# A helical minibinder against an archaeal acylphosphatase

The binder covered a patch of archaeal acylphosphatase made up of a glycine-containing loop, the helix that follows it, and two nearby strand ends with their adjoining residues. The binder was a helical protein of 92 residues.

Target sequence: MKRVHIFISGIVQGVFFRSNIKEKANKLNLKGFVKNLPNGKVEAIFEGKEENINEILKFCKKGPSGANIKDVEIKEGKVNNEFNSFEVRY

Starting binder: SELAEALFRLRDLIDVIPDEYMDFKEEYKDVLSEEDERELKREVQRLIADLKKVVARLERKGASPRELRRARRRYKRKRRRVLRRMRRRILR

Co-folded model of the target and the binder:
């Protein structure tokens, strides 16, 4: 089990990024959240199996159609079983 | 600032609408035909395109926080109507 906290910058809001992240996170049995920030970034936390986290990070670095990913800042952390589901936060 | 927050919340609807569309699809997956899903998708896409145009116009004219909040309320209502109409159609 692994935990990552990420911040995605670029053209990443208004392009359906967080709904696509939620869909993929659910399919990959990941827990955590995704949120649009007022500064224009997308913030997410993923907890789950390392191979599934690696897969969703690959998607985050590519982004959906219409997105332009400038950077993905990744902070690894200690798993603490904080989440029961994957949620969009507002 | 009040202006920045109002603008963020209005722009955020561009992403909220797809979030709710996906929740709707999951909730009604056992009764939603492919034809009805395509129609809902078209309606959602039109609403998002219209909202993007409105946001761009309001930004260009330097709209006030009150104008931005009013637009947000209007599009929240439009969003509810799209989902309510589809629900009535599939649950007849």

All structures and binding effects described here were computed, and none was measured. Each mutant was compared with the reference, meaning the best design up to that point.

## The early turns of helix 1

Phe8Tyr added a hydroxyl to a binder ring that lay against the target's Asn36, Leu37 and Pro38. The modelled interface deteriorated sharply. No reliable binding pose emerged, which suggested that this site needed the particular shape and nonpolar edge of phenylalanine.

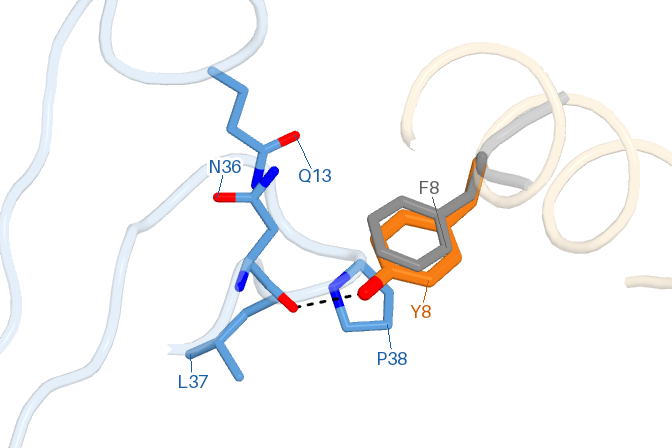
Phe8Tyr, with the old side chain in gray, the new one in orange, and target Gln13, Asn36, Leu37 and Pro38 in blue. Here and below, any dashes link polar atoms that lie close in one sampled model; the text counts only contacts that most of the models share.

Phe8Leu replaced the same ring with a branched aliphatic group. This mutant was far less likely to bind, by the model, and could not be placed with confidence. Hydrophobicity alone was apparently no substitute for a broad, flat ring.

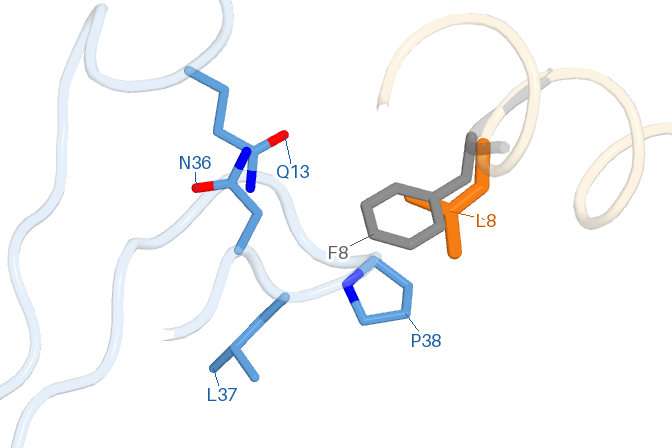
Phe8Leu laid onto the earlier design's pose, beside target Gln13, Asn36, Leu37 and Pro38.

Asp12Thr removed a binder carboxylate that formed a salt bridge with target Arg18 and a hydrogen bond with Asn36. The mutation was expected to reduce affinity greatly. The pose became uncertain, probably because a neutral threonine could not stand in for the charge pair.

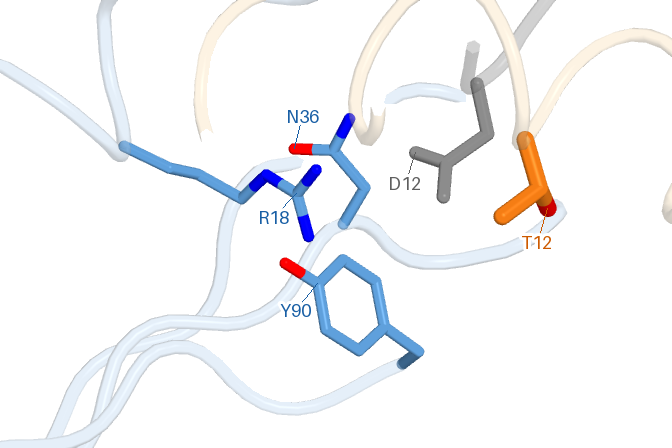
Asp12Thr with target Arg18, Asn36 and Tyr90.

Asp15His changed the binder residue that hydrogen-bonded to target Asn36 and to the backbone of Gly14, Val15 and Phe16. Predicted binding fell steeply, leaving no trustworthy pose. Backbone amides in such a loop suit a compact anion, and the bulkier, largely neutral imidazole was presumably a poor match.

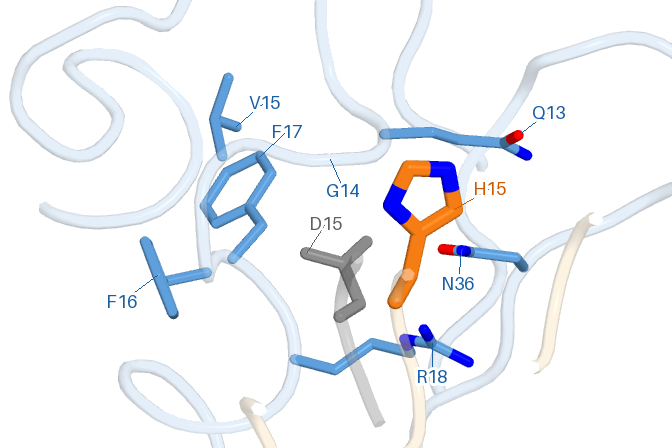
Asp15His with the target stretch from Gln13 to Arg18, and Asn36.

## Helix 3, away from the contact face

Arg89Lys exchanged one positive charge for another at a binder position with no lasting target contact. Expected affinity was essentially unchanged, and the reference stayed. The lysine did not engage the target either, and the loss of contact between binder Met22 and target Ser19 seemed to matter little.

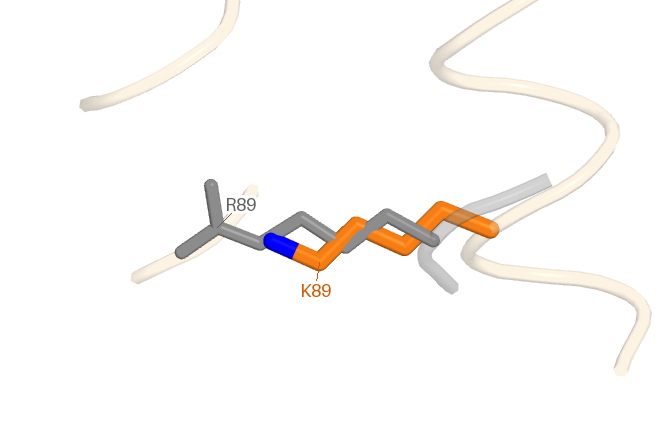
Arg89Lys, with no target residue near enough to draw.

Leu83Phe enlarged another binder side chain that had no regular partner on the target. The modelled interface improved, and this mutant became the reference. Phe83 also made no persistent contact, so the interface offered no explanation, though an effect on the binder's own packing was possible.

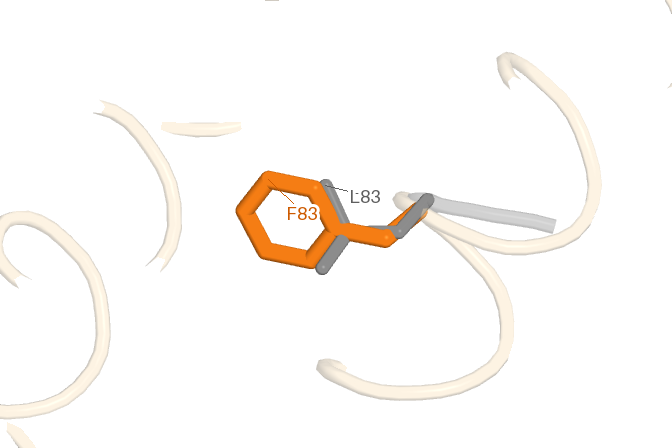
Leu83Phe, with no target residue in drawing range.

## The middle and far end of helix 1

Val16Asp put a charge where the binder's valine rested on target Tyr90. By the model, binding became much less likely. Asp16 formed a salt bridge with target Arg18, but binder Asp15 lost its hydrogen bond to the target's Val15 backbone, and binder Asp19 no longer lay against target Arg18 and Val88. The new ion pair probably could not repay the lost nonpolar contact and the crowding of acids.

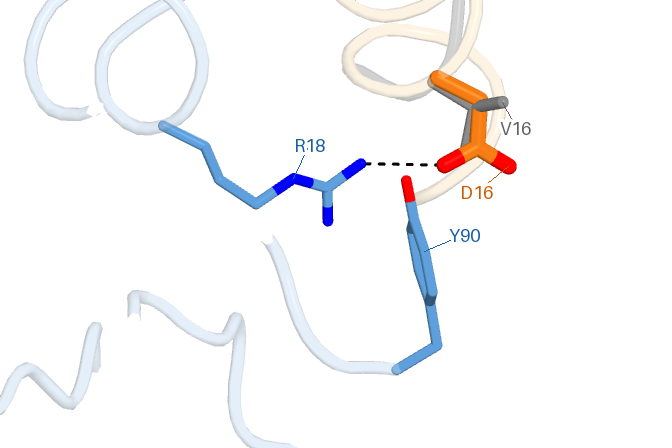
Val16Asp with target Arg18 and Tyr90.

Glu26Asn shortened and neutralized a binder side chain that had no consistent contact with the target. It was expected to enhance affinity and joined Phe83 in the reference. Asn26 found no partner either, and binder Asp19 lost some packing against target Arg18. The contacts did not account for the gain.

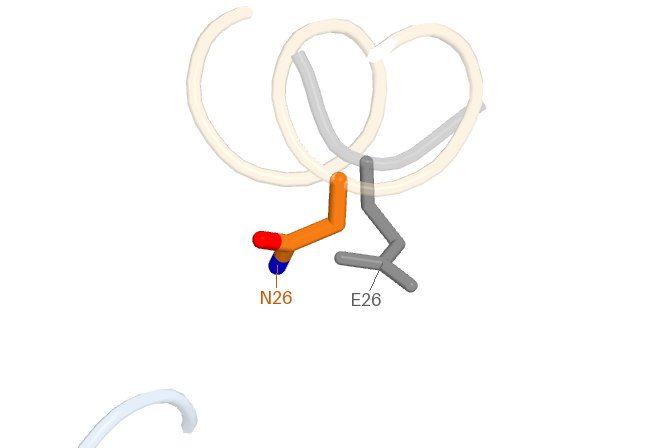
Glu26Asn, with no target residue close enough to show.

## Helix 2 and the target loop

Ile48Leu moved a branch in the binder side chain that leaned on target Phe16. The modelled interface deteriorated. Leucine still met the ring, so the difference may have lain in how closely each isomer fitted it.

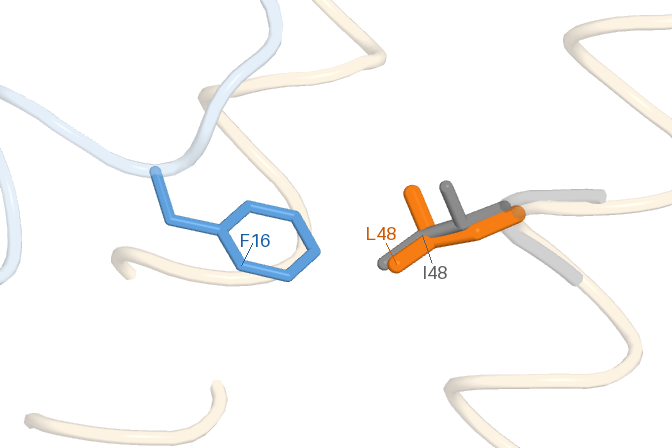
Ile48Leu with target Phe16.

Lys52Asn shortened a binder residue that only grazed target Gly14. A large drop in affinity was predicted. Asn52 had no sustained contact with the target. Lysine's reach or charge may have mattered, although so faint a contact hardly explained the size of the effect.

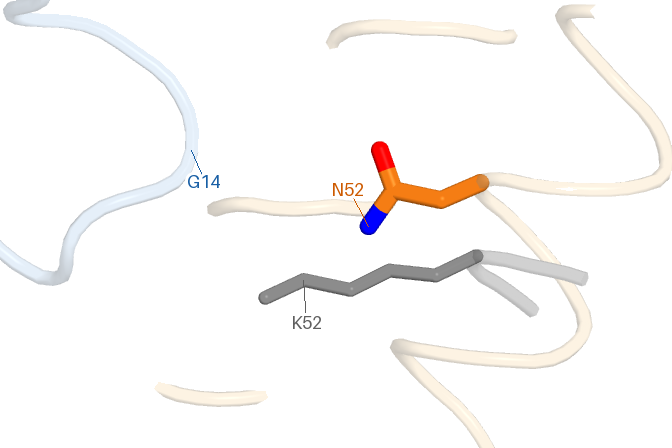
Lys52Asn with target Gly14.

## Helix 1 across the centre of the site

Val16Asp was made again, now with Asn26 present, replacing the binder valine that touched target Tyr90. The mutant was far less likely to bind, by the model. Asp16 again paired with target Arg18, while binder Asp15 this time lost its bond to the target's Phe16 backbone. In both backgrounds, the extra acid appeared to unsettle its neighbour's hold on the loop.

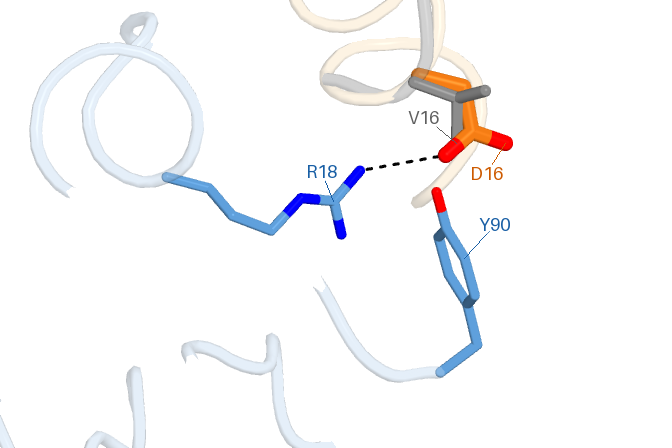
Val16Asp in the Asn26 background, with target Arg18 and Tyr90.

Met22Ile introduced branching where the binder's methionine lay along target Glu23. This was expected to reduce affinity. Ile22 only brushed target Ser19 and Glu23, presumably lacking the length and flexibility to settle against that helix.

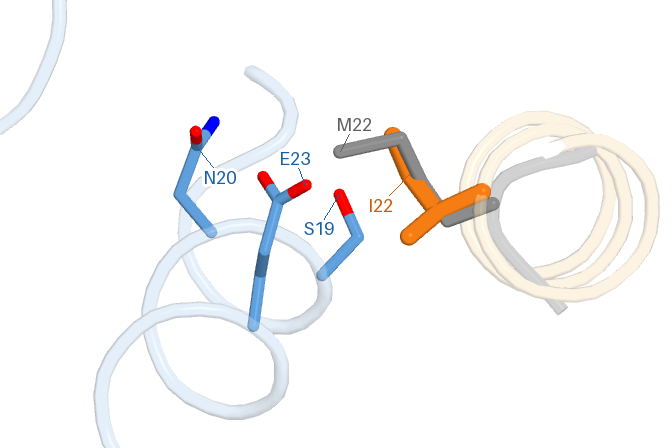
Met22Ile with target Ser19, Asn20 and Glu23.

Pro18Gln replaced a proline within the binder's first helix that sat against target Phe16. The modelled interface improved greatly, and the mutation was carried into the reference. Gln18 contacted target Gly14 and Phe16 and hydrogen-bonded to the backbone of both, while binder Tyr21 and Met22 closed onto that phenylalanine. Binder Asp15 gained contact with target Arg18 but gave up its packing against Gly14 and its bond to Phe16, and binder Asp19 left target Val88. Glutamine probably helped by offering the loop a side-chain amide, and perhaps also by restoring the helical backbone hydrogen bond that proline cannot donate.

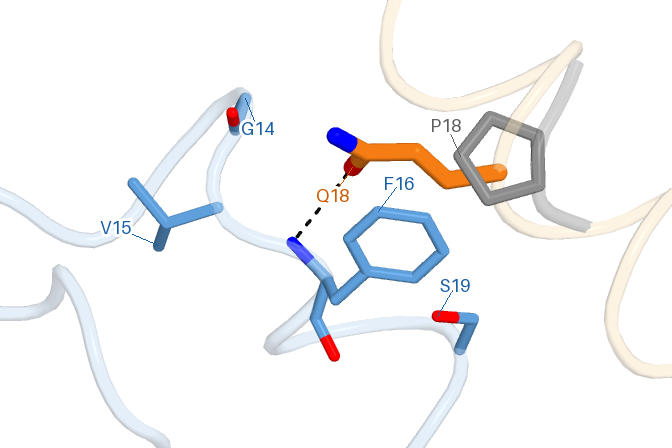
Pro18Gln with target Gly14, Val15, Phe16 and Ser19.

## The nonpolar flank of helix 1

Phe8Met substituted a flexible chain for the binder ring that covered target Asn36, Leu37 and Pro38. Binding became far less likely in the model, with no convincing pose. Like leucine, methionine seemed unable to reproduce the rigid aromatic face.

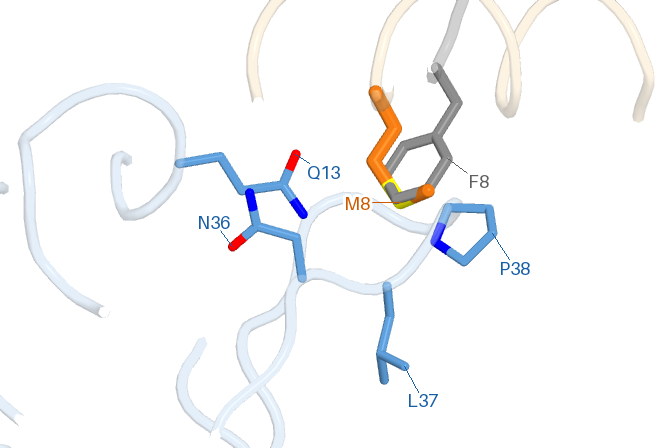
Phe8Met with target Gln13, Asn36, Leu37 and Pro38.

Ile14Leu reshaped the binder side chain lying over target Gly14. The modelled interface deteriorated markedly. Leu14 merely skimmed target Phe16, and binder Gln18 lost both its packing and its hydrogen bond at Gly14. Binder Asp15 shifted from target Arg18 back to Gly14 and Phe16, while binder Asp19 gained packing against that arginine. Isoleucine's shape probably fitted the exposed glycine and helped keep the loop aligned with Gln18.

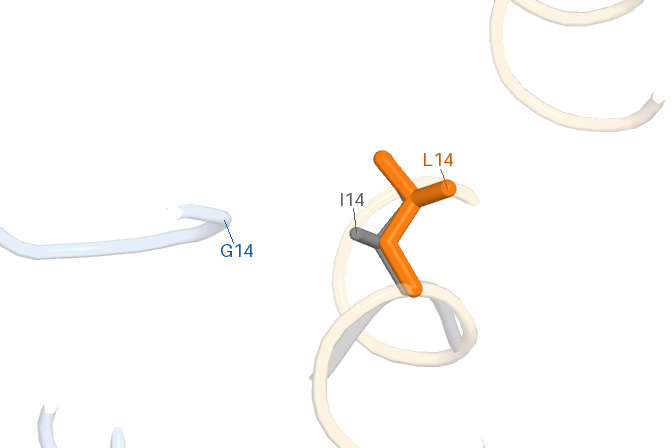
Ile14Leu with target Gly14.

Phe8Gln placed a polar amide where the binder's ring met target Asn36, Leu37 and Pro38. It was expected to reduce affinity severely. No dependable pose was found, consistent with a site that favored a flat, nonpolar partner.

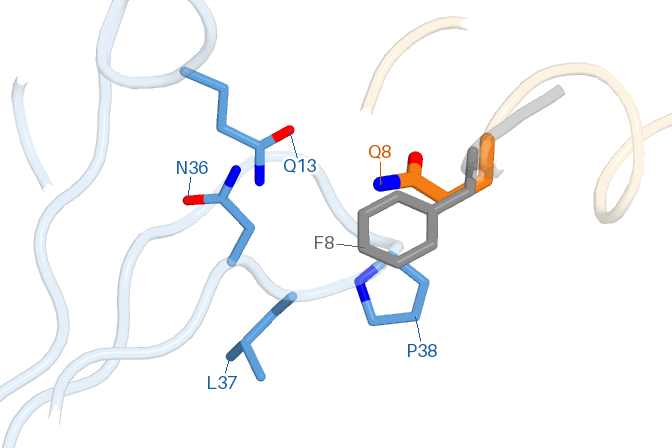
Phe8Gln with target Gln13, Asn36, Leu37 and Pro38.

## Around the target's Arg18

Asp19Leu swapped a binder acid, salt-bridged to target Arg18, for a hydrophobic residue of similar shape. By the model, this mutant was much less likely to bind. Leu19 nestled against target Arg18, Ser19, Val88 and Tyr90. Binder Asp15 took up a salt bridge with the arginine, and binder Lys52 lost a hydrogen bond to the target's Gly14 backbone. The broader packing apparently did not make up for the original charge pair.

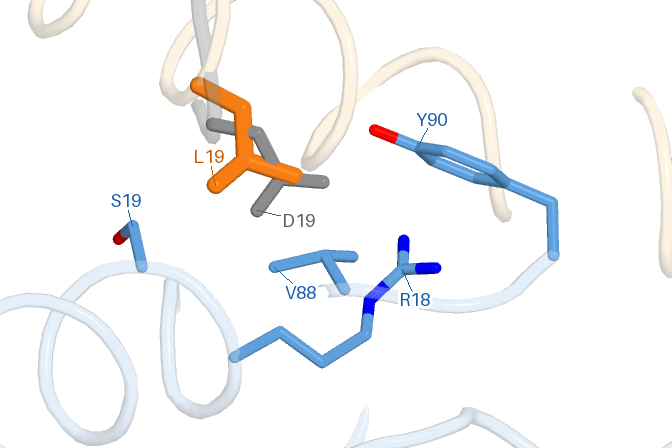
Asp19Leu with target Arg18, Ser19, Val88 and Tyr90.

## The interface as a whole

The best design carried Pro18Gln, Glu26Asn and Leu83Phe. Its interface was modelled with confidence, and it was predicted to be far more likely to bind than the starting design.

Final binder: SELAEALFRLRDLIDVIQDEYMDFKNEYKDVLSEEDERELKREVQRLIADLKKVVARLERKGASPRELRRARRRYKRKRRRVFRRMRRRILR

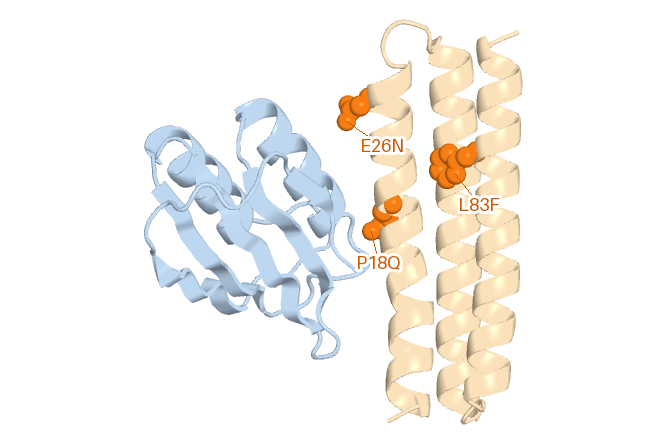
The final complex, with the target in pale blue, the binder in pale orange, and the side chains that differ from the start as orange spheres.

The predictions favored a binder helix with a polar centre. Asp12 and Asp19 paired with target Arg18, Asp12 and Asp15 hydrogen-bonded to target Asn36, and Asp15 and Gln18 engaged the backbone of the target loop. Binder Lys52 reached that loop from helix 2, and binder Asp23, never mutated, paired with target Lys22.

Around this centre, the model preferred nonpolar side chains of specific shape. These were binder Phe8 against target Asn36 to Pro38, Ile14 over target Gly14, Val16 on target Tyr90, and Tyr21, Met22 and Ile48 around target Phe16.

The predictions argued against proline at binder position 18, removing the acids at 12, 15 or 19, adding one at 16, or shortening Lys52. Even conservative replacements at binder positions 8, 14, 22 and 48 were expected to reduce affinity.